The target was a GCN5-related N-acetyltransferase from Ktedonobacterales. Its binding site spanned helices, strands and loops, and mixed aromatic side chains with several acidic ones.

Target sequence: MLDTHTLLRRHLEAVWYFQIPPLTQTHTIVPAPYQPPWHLCIATLQPTNEQLYIWRSDVTPQQGEQLLQHVRQLQAATEVEAVSQGVSASREVALVQTATPTMDLAEARRLARRISPEERHIIATFLPEDVDYFSAPQQQPVFGVVEHDRLVSVAHSSRHTPDACELGIETLPEARRKGYALAATLLWAEAITQEGLLPIYSALASNHASLRLAHCAGYRPFAHALQLTLT

The starting design, an 85-residue minibinder: MTEESEKKRQELLKMADELPDEEKAKKILKKLIRRLGRRPHEKKKKVESMTIEQMREGAKDLVESADDPEMIEKADEIFQKILGE

Structure prediction before any mutation:
Amino acid sequence: MLDTHTLLRRHLEAVWYFQIPPLTQTHTIVPAPYQPPWHLCIATLQPTNEQLYIWRSDVTPQQGEQLLQHVRQLQAATEVEAVSQGVSASREVALVQTATPTMDLAEARRLARRISPEERHIIATFLPEDVDYFSAPQQQPVFGVVEHDRLVSVAHSSRHTPDACELGIETLPEARRKGYALAATLLWAEAITQEGLLPIYSALASNHASLRLAHCAGYRPFAHALQLTLT
Amino acid sequence: MTEESEKKRQELLKMADELPDEEKAKKILKKLIRRLGRRPHEKKKKVESMTIEQMREGAKDLVESADDPEMIEKADEIFQKILGE
């Protein structure tokens, strides 16, 4: 298993599409010209509770003091987003697959399958405005559940780096709670791992449905991120 | 990010600020969320309740956050296709 700092680095690079130095120090700067949508990301690692500070490169000393002045208040809050005195906050959970899923791969294969980019007519039954997106090479591999000739649940690579892929998962409302997202997610994670890449799971802390899916898929938190933006 | 891509970003920021009507603004913003954003399902739902001013601001935010030339190129394709309809 990768050490936790390497795991966090790969996670952040996939999630925010930047490249950062190894996380060997408490404070790290995201190199220019990368522009994540937050000015500061504070990652708290589990189980150590070590905190790593990742700064956007354009944060001035005055802005840094403003952000740090509010950190204690924002860290005490459980709300996913909070706005106070020109600072907004978002809370995310970073997860890694370390437990046994509640569904085995044989069952997942009975429910879901790979959806090839050439199957545009099937993809169009899901979200027709996004056919080009789901057919694109960068989003491969795509796995989904086809029910009565309609694609109703999809797992794909929403972000793809040389080291990792971030899961994108969507299920039509009428197809929820049938295990379809779990099946597609498991097959997707298997395919990503077989390519030698890290399957990335992240979710807003308030997205309880996604966190339940992650848990069922054998993912467990390894870090919590507090993301702060000057408004 | 190259000098050419940064010039294109500035052009796209201006186009986002000047989006002409609600229908095209919704189409552009939803595609930008999908291609440049995170968690598009959750954010695309919010687009249906936005004012046109909120849509312009959202599009500007996504263009500003684009991290590499390929993202800028994809944004440009979205603007050109939809505004050319």

All structures and outcomes here were computed, and none was measured in the lab. Each candidate was built on the best design so far, called the reference, and compared with it.

The first candidate carried L36→Y + R39→I. Binder L36, in helix 2, had hydrogen-bonded through its backbone to target R159, while loop residue R39 had formed a salt bridge with target E92 and rested against A203 and L204. Grafting the pair onto the reference loosened its predicted grip. The candidate could not be placed reliably on the target, so its contacts were unknown and neither replacement could be singled out.

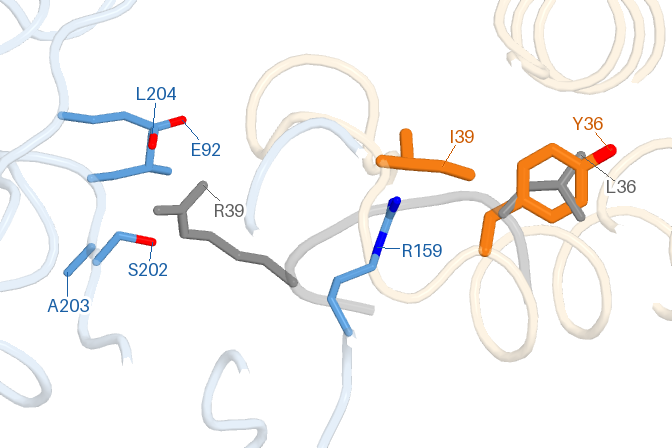
L36→Y + R39→I laid onto the earlier pose, with old side chains gray, new ones orange, and target E92, R159, S202, A203 and L204 blue. Only one of the repeated predictions is pictured each time, with dashes for its possible hydrogen bonds; a bond that most other predictions lack is treated as absent in the text.

Next came D67→N, at a binder loop residue that had hydrogen-bonded to the backbone of target Q35. In the prediction, this form performed far better and became the reference. N67 kept that bond, added another to the backbone of target W16, and settled against Y17, Y34 and Q35. Binder D68 also gained contact with target Y17. Asparagine can donate hydrogen bonds where a charged aspartate cannot, and a neutral amide probably cost less to bury among aromatic rings.

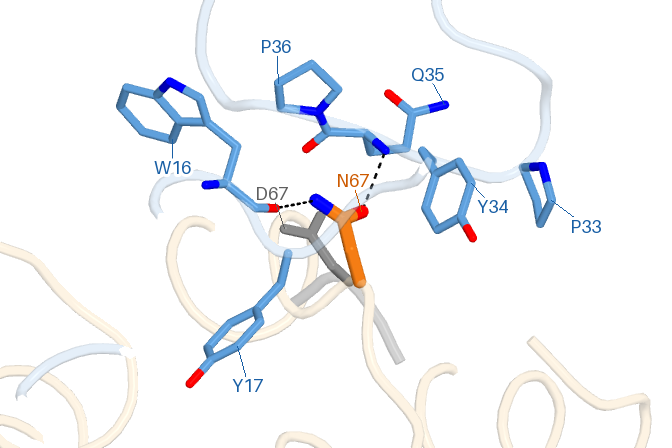
D67→N among target W16, Y17, Y34 and Q35.

M1→N changed the binder's first residue, which had lain against target P33. One would have expected this variant to bind about as tightly as the reference, and it was not kept. N1 made no lasting contact, suggesting that the methionine had contributed little.

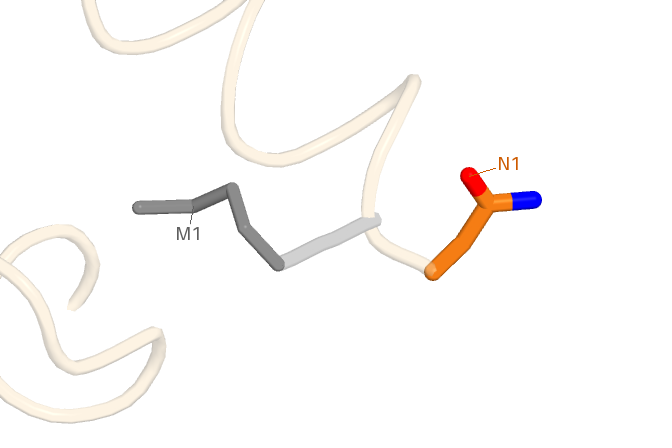
M1→N with the old binder laid onto the new pose and no target residue close enough to draw.

R38→A + E64→A shortened two binder side chains. Loop residue R38 had leaned on target V15 and W16, formed salt bridges with E92 and E166, and hydrogen-bonded to S202, all while close to the like-charged R159. Binder E64, in helix 4, had only grazed target Q35. The variant was predicted to bind far less avidly and was dropped. A38 retained only the W16 contact, while A64 still grazed Q35. Losing the arginine's polar network was the likelier cause, though the replacements were not separated.

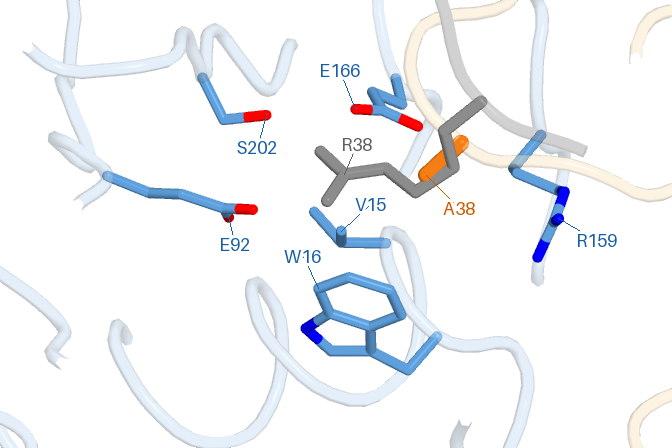
R38→A with target V15, W16, E92, R159, E166 and S202.

R39→W replaced the binder arginine that had paired with target E92 and lain along A203 and L204. Predicted binding went sharply downward, and the reference stood. No dependable bound structure emerged to explain this. Both isoleucine and tryptophan removed the charge here, so the lost salt bridge was a plausible common factor.

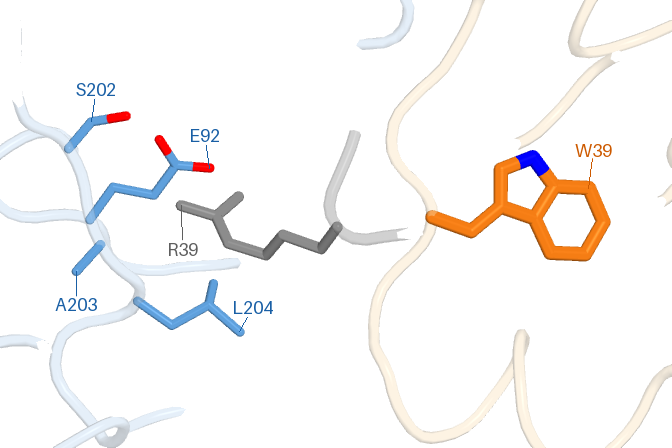
R39→W laid onto the earlier pose, beside target E92, S202, A203 and L204.

R35→W altered a helix 2 residue of the binder that had touched target Y133. Modelled binding went up, and W35 joined N67 in the reference. The tryptophan kept Y133 and extended to target D132 and A136. Its broad ring probably covered this helical patch more fully than the flexible arginine, which had formed no salt bridge there.

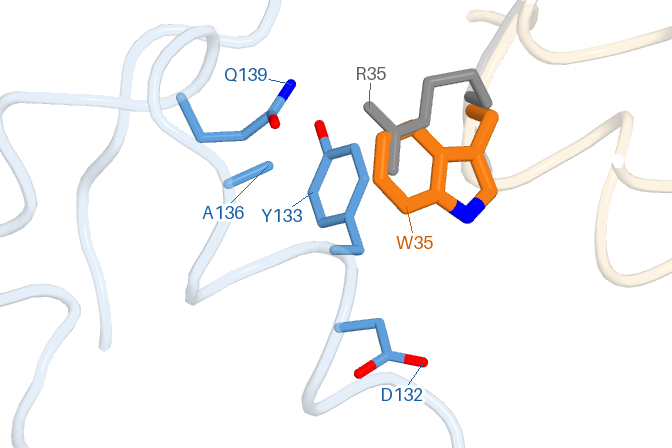
R35→W beside target D132, Y133, A136 and Q139.

G37→K + N67→K put lysines into two binder loops. G37 had by then only skimmed target R159, whereas N67 had bonded to the backbones of target W16 and Q35 and nestled against Y17 and Y34. Adding both weakened the predicted grip, so neither was kept. K37 remained marginal, and K67 merely brushed Q35. Binder S65 also lost its bond to Q35, although binder K81 gained a salt bridge with target D132. A need for a compact, neutral residue at 67 would fit all three side chains seen there, but losing the flexible glycine may also have mattered.

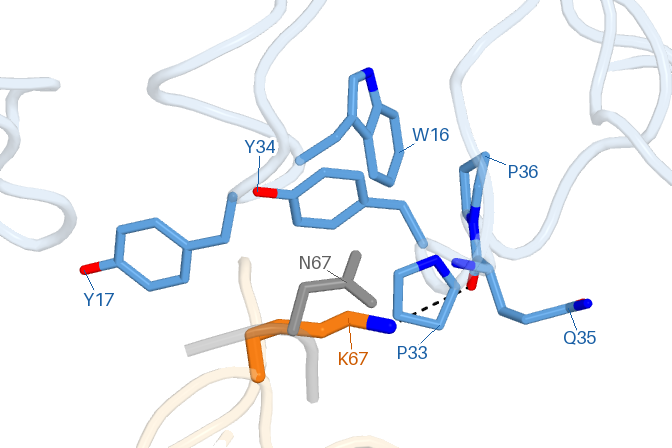
N67→K among target W16, Y17, Y34 and Q35.

R38→W exchanged the binder arginine that had linked target E92, E166 and S202 while resting on V15 and W16. Against the target, this form was predicted to perform worse, and it was set aside. W38 contacted target W16, P37 and R159 and hydrogen-bonded to the V15 backbone, while binder R39 picked up E166 and S202. Apparently neither the ring nor the neighbour's help made up for a positive charge at this acidic spot.

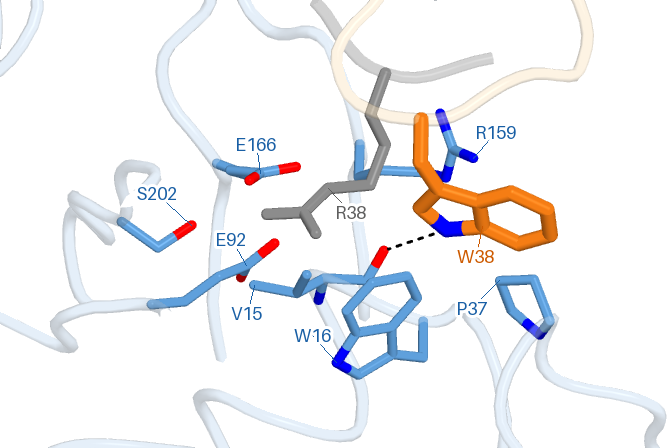
R38→W with target V15, W16, P37, E92, R159, E166 and S202.

S65→T added a methyl group in binder helix 4, where serine had hydrogen-bonded to the backbone of target Q35. The variant was expected to bind about as tightly, so the serine stayed. T65 gave up the bond and touched target P37 instead, possibly an even trade.

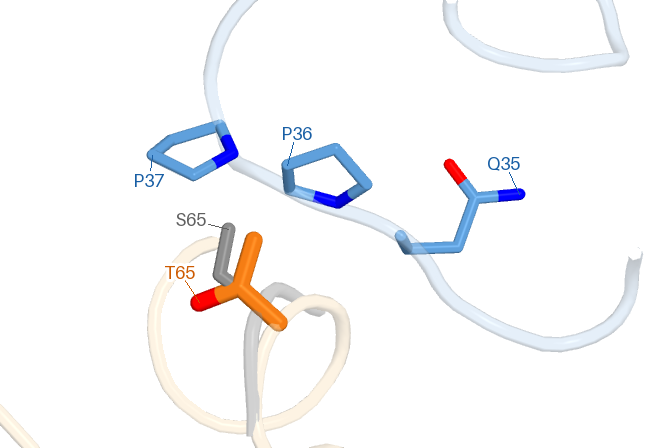
S65→T beside target Q35, P36 and P37.

E70→K reversed a charge in binder helix 5, at a residue that had scarcely reached target Q138. This candidate was likely to bind about as well as the reference and was not adopted. K70 found no regular partner, as might be expected at the rim. A new hydrogen bond from binder R9 to the backbone of target P33 brought no evident benefit.

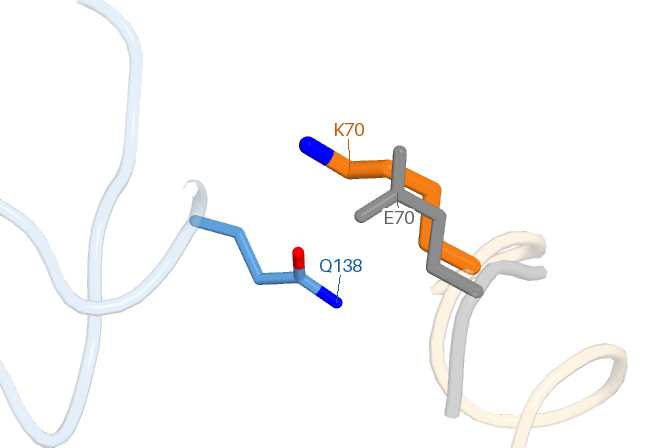
E70→K near target Q138.

H41→A + D68→L followed. Binder H41, in helix 3, had lightly touched target E170 and R176, and loop residue D68 had sat against target Y17. The direction of predicted binding was upward, and both replacements entered the reference. A41 fitted against E170, and L68 stayed on Y17. Leucine may have suited the aromatic ring better than a carboxylate, or the small alanine may have allowed a closer fit. Neither was tried alone.

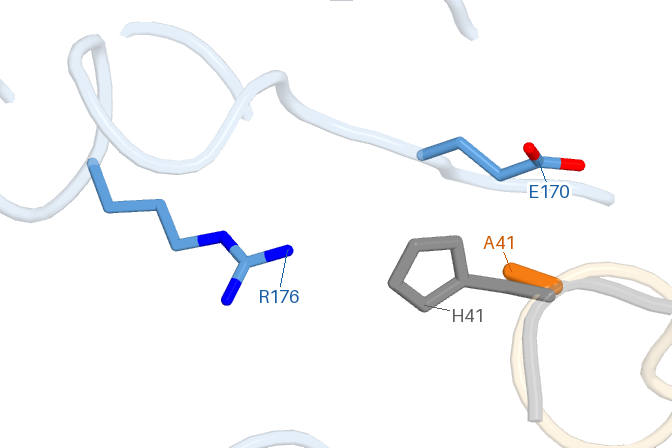
H41→A near target E170 and R176.

K31→R swapped a lysine in binder helix 2 that had hydrogen-bonded to the backbone of target E129. Computed binding stayed roughly put, and the reference was retained. R31 made only glancing contact with E129, so that bond seemed dispensable.

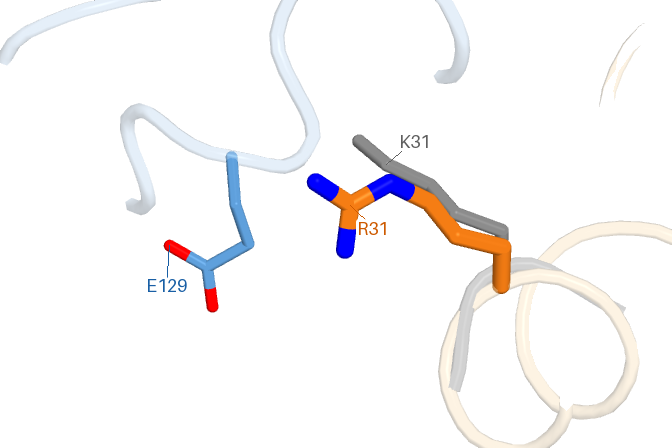
K31→R beside target E129.

E64→R changed the binder glutamate at the fringe of target Q35. Placing it on the reference left the modelled grip essentially unchanged, and it was not carried forward. R64 was just as peripheral, which supported reading the earlier double alanine result mainly as the loss of binder R38.

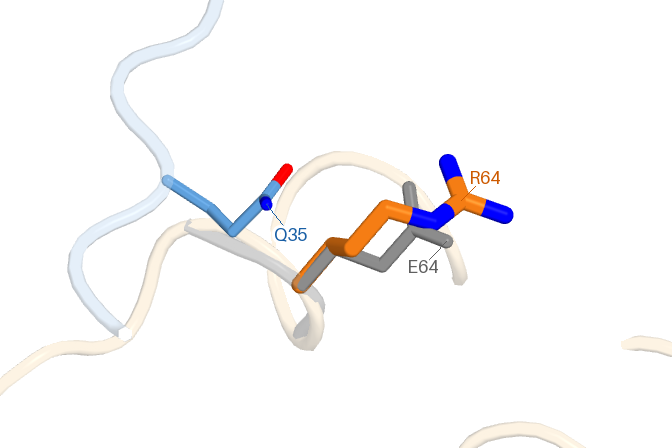
E64→R near target Q35.

In K30→R + E42→I, binder K30 in helix 2 had lacked a stable target contact, and E42 in helix 3 had just reached target L204. This form performed on a par with the reference in the prediction and was left behind. R30 formed a salt bridge with target E129, while I42 hardly engaged L204. Pairing charges means shedding water, which may have offset the new attraction.

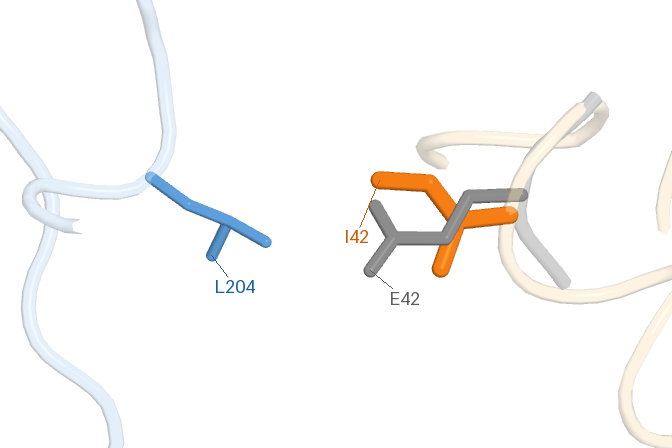
E42→I near target L204.

K44→M removed a charge in binder helix 3 that had paired with target E129 and D130. One would have expected much the same affinity from this variant, so the lysine stayed. M44 had no persistent contact with the target. The contacts did not explain why losing these salt bridges cost so little.

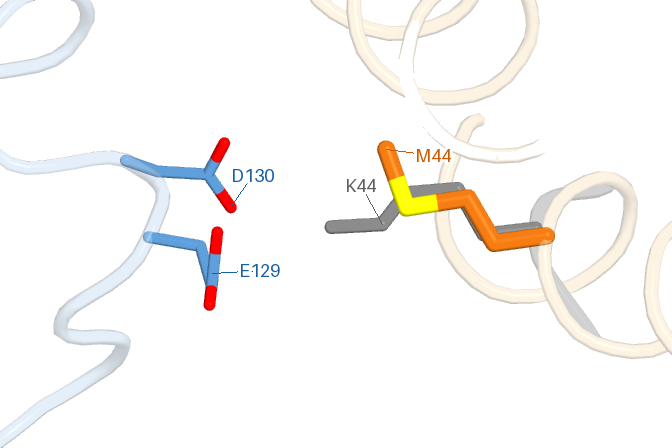
K44→M beside target E129 and D130.

K31→R + R38→P revisited the binder lysine bonded to target E129 and the arginine held by target E92, E166 and S202. The variant was predicted to bind less avidly and was discarded. R31 again only brushed E129. P38 lay against target V15, W16 and R159, and binder R39 once more took over E166 and S202. Since K31→R alone had been neutral, the proline was the probable cause. Like alanine and tryptophan, it lacked the arginine's charge, and it may also have constrained the loop.

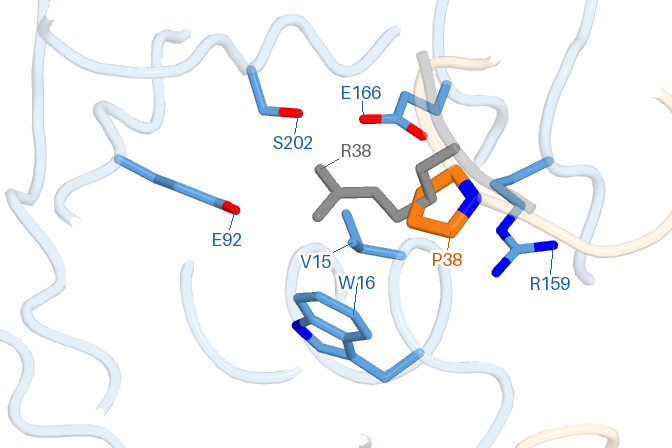
R38→P with target V15, W16, E92, R159, E166 and S202.

The best design overall carried R35→W + H41→A + D67→N + D68→L. It was predicted to bind far better than the start, with a confidently modelled interface.

Final sequence: MTEESEKKRQELLKMADELPDEEKAKKILKKLIRWLGRRPAEKKKKVESMTIEQMREGAKDLVESANLPEMIEKADEIFQKILGE

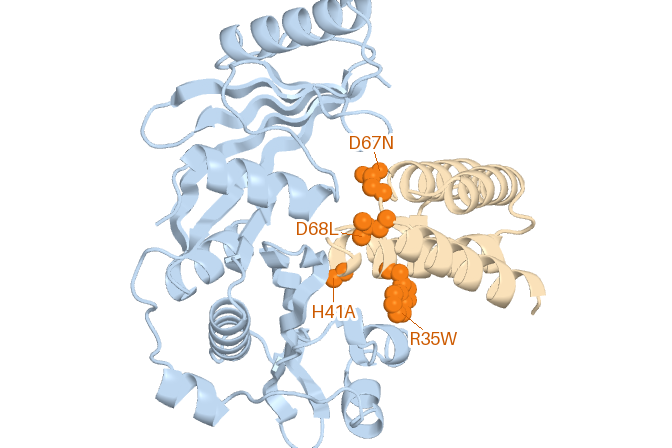
The final complex, with the target pale blue, the binder pale orange and the side chains that differ from the start as orange spheres.

For this target, the predictions favored arginines at binder positions 38 and 39, the first reaching target E92, E166 and S202, the second pairing with E92 beside A203 and L204. They also favored a neutral amide at 67, bonded to the backbones of target W16 and Q35, and a broad aromatic ring at 35 against target Y133. Alanine at 41 and leucine at 68 were favored as a pair. Binder R34, which bridged target D130 and E170, and binder M71, on target Y17, also belonged to the interface but were never varied.

The predictions argued against giving up either loop arginine for an uncharged residue, whether small or bulky, and against a charged residue at 67. The replacements tried at binder positions 1, 30, 31, 42, 44, 64, 65 and 70 made little difference when the loop arginines stayed in place, even those that added or removed salt bridges near target E129.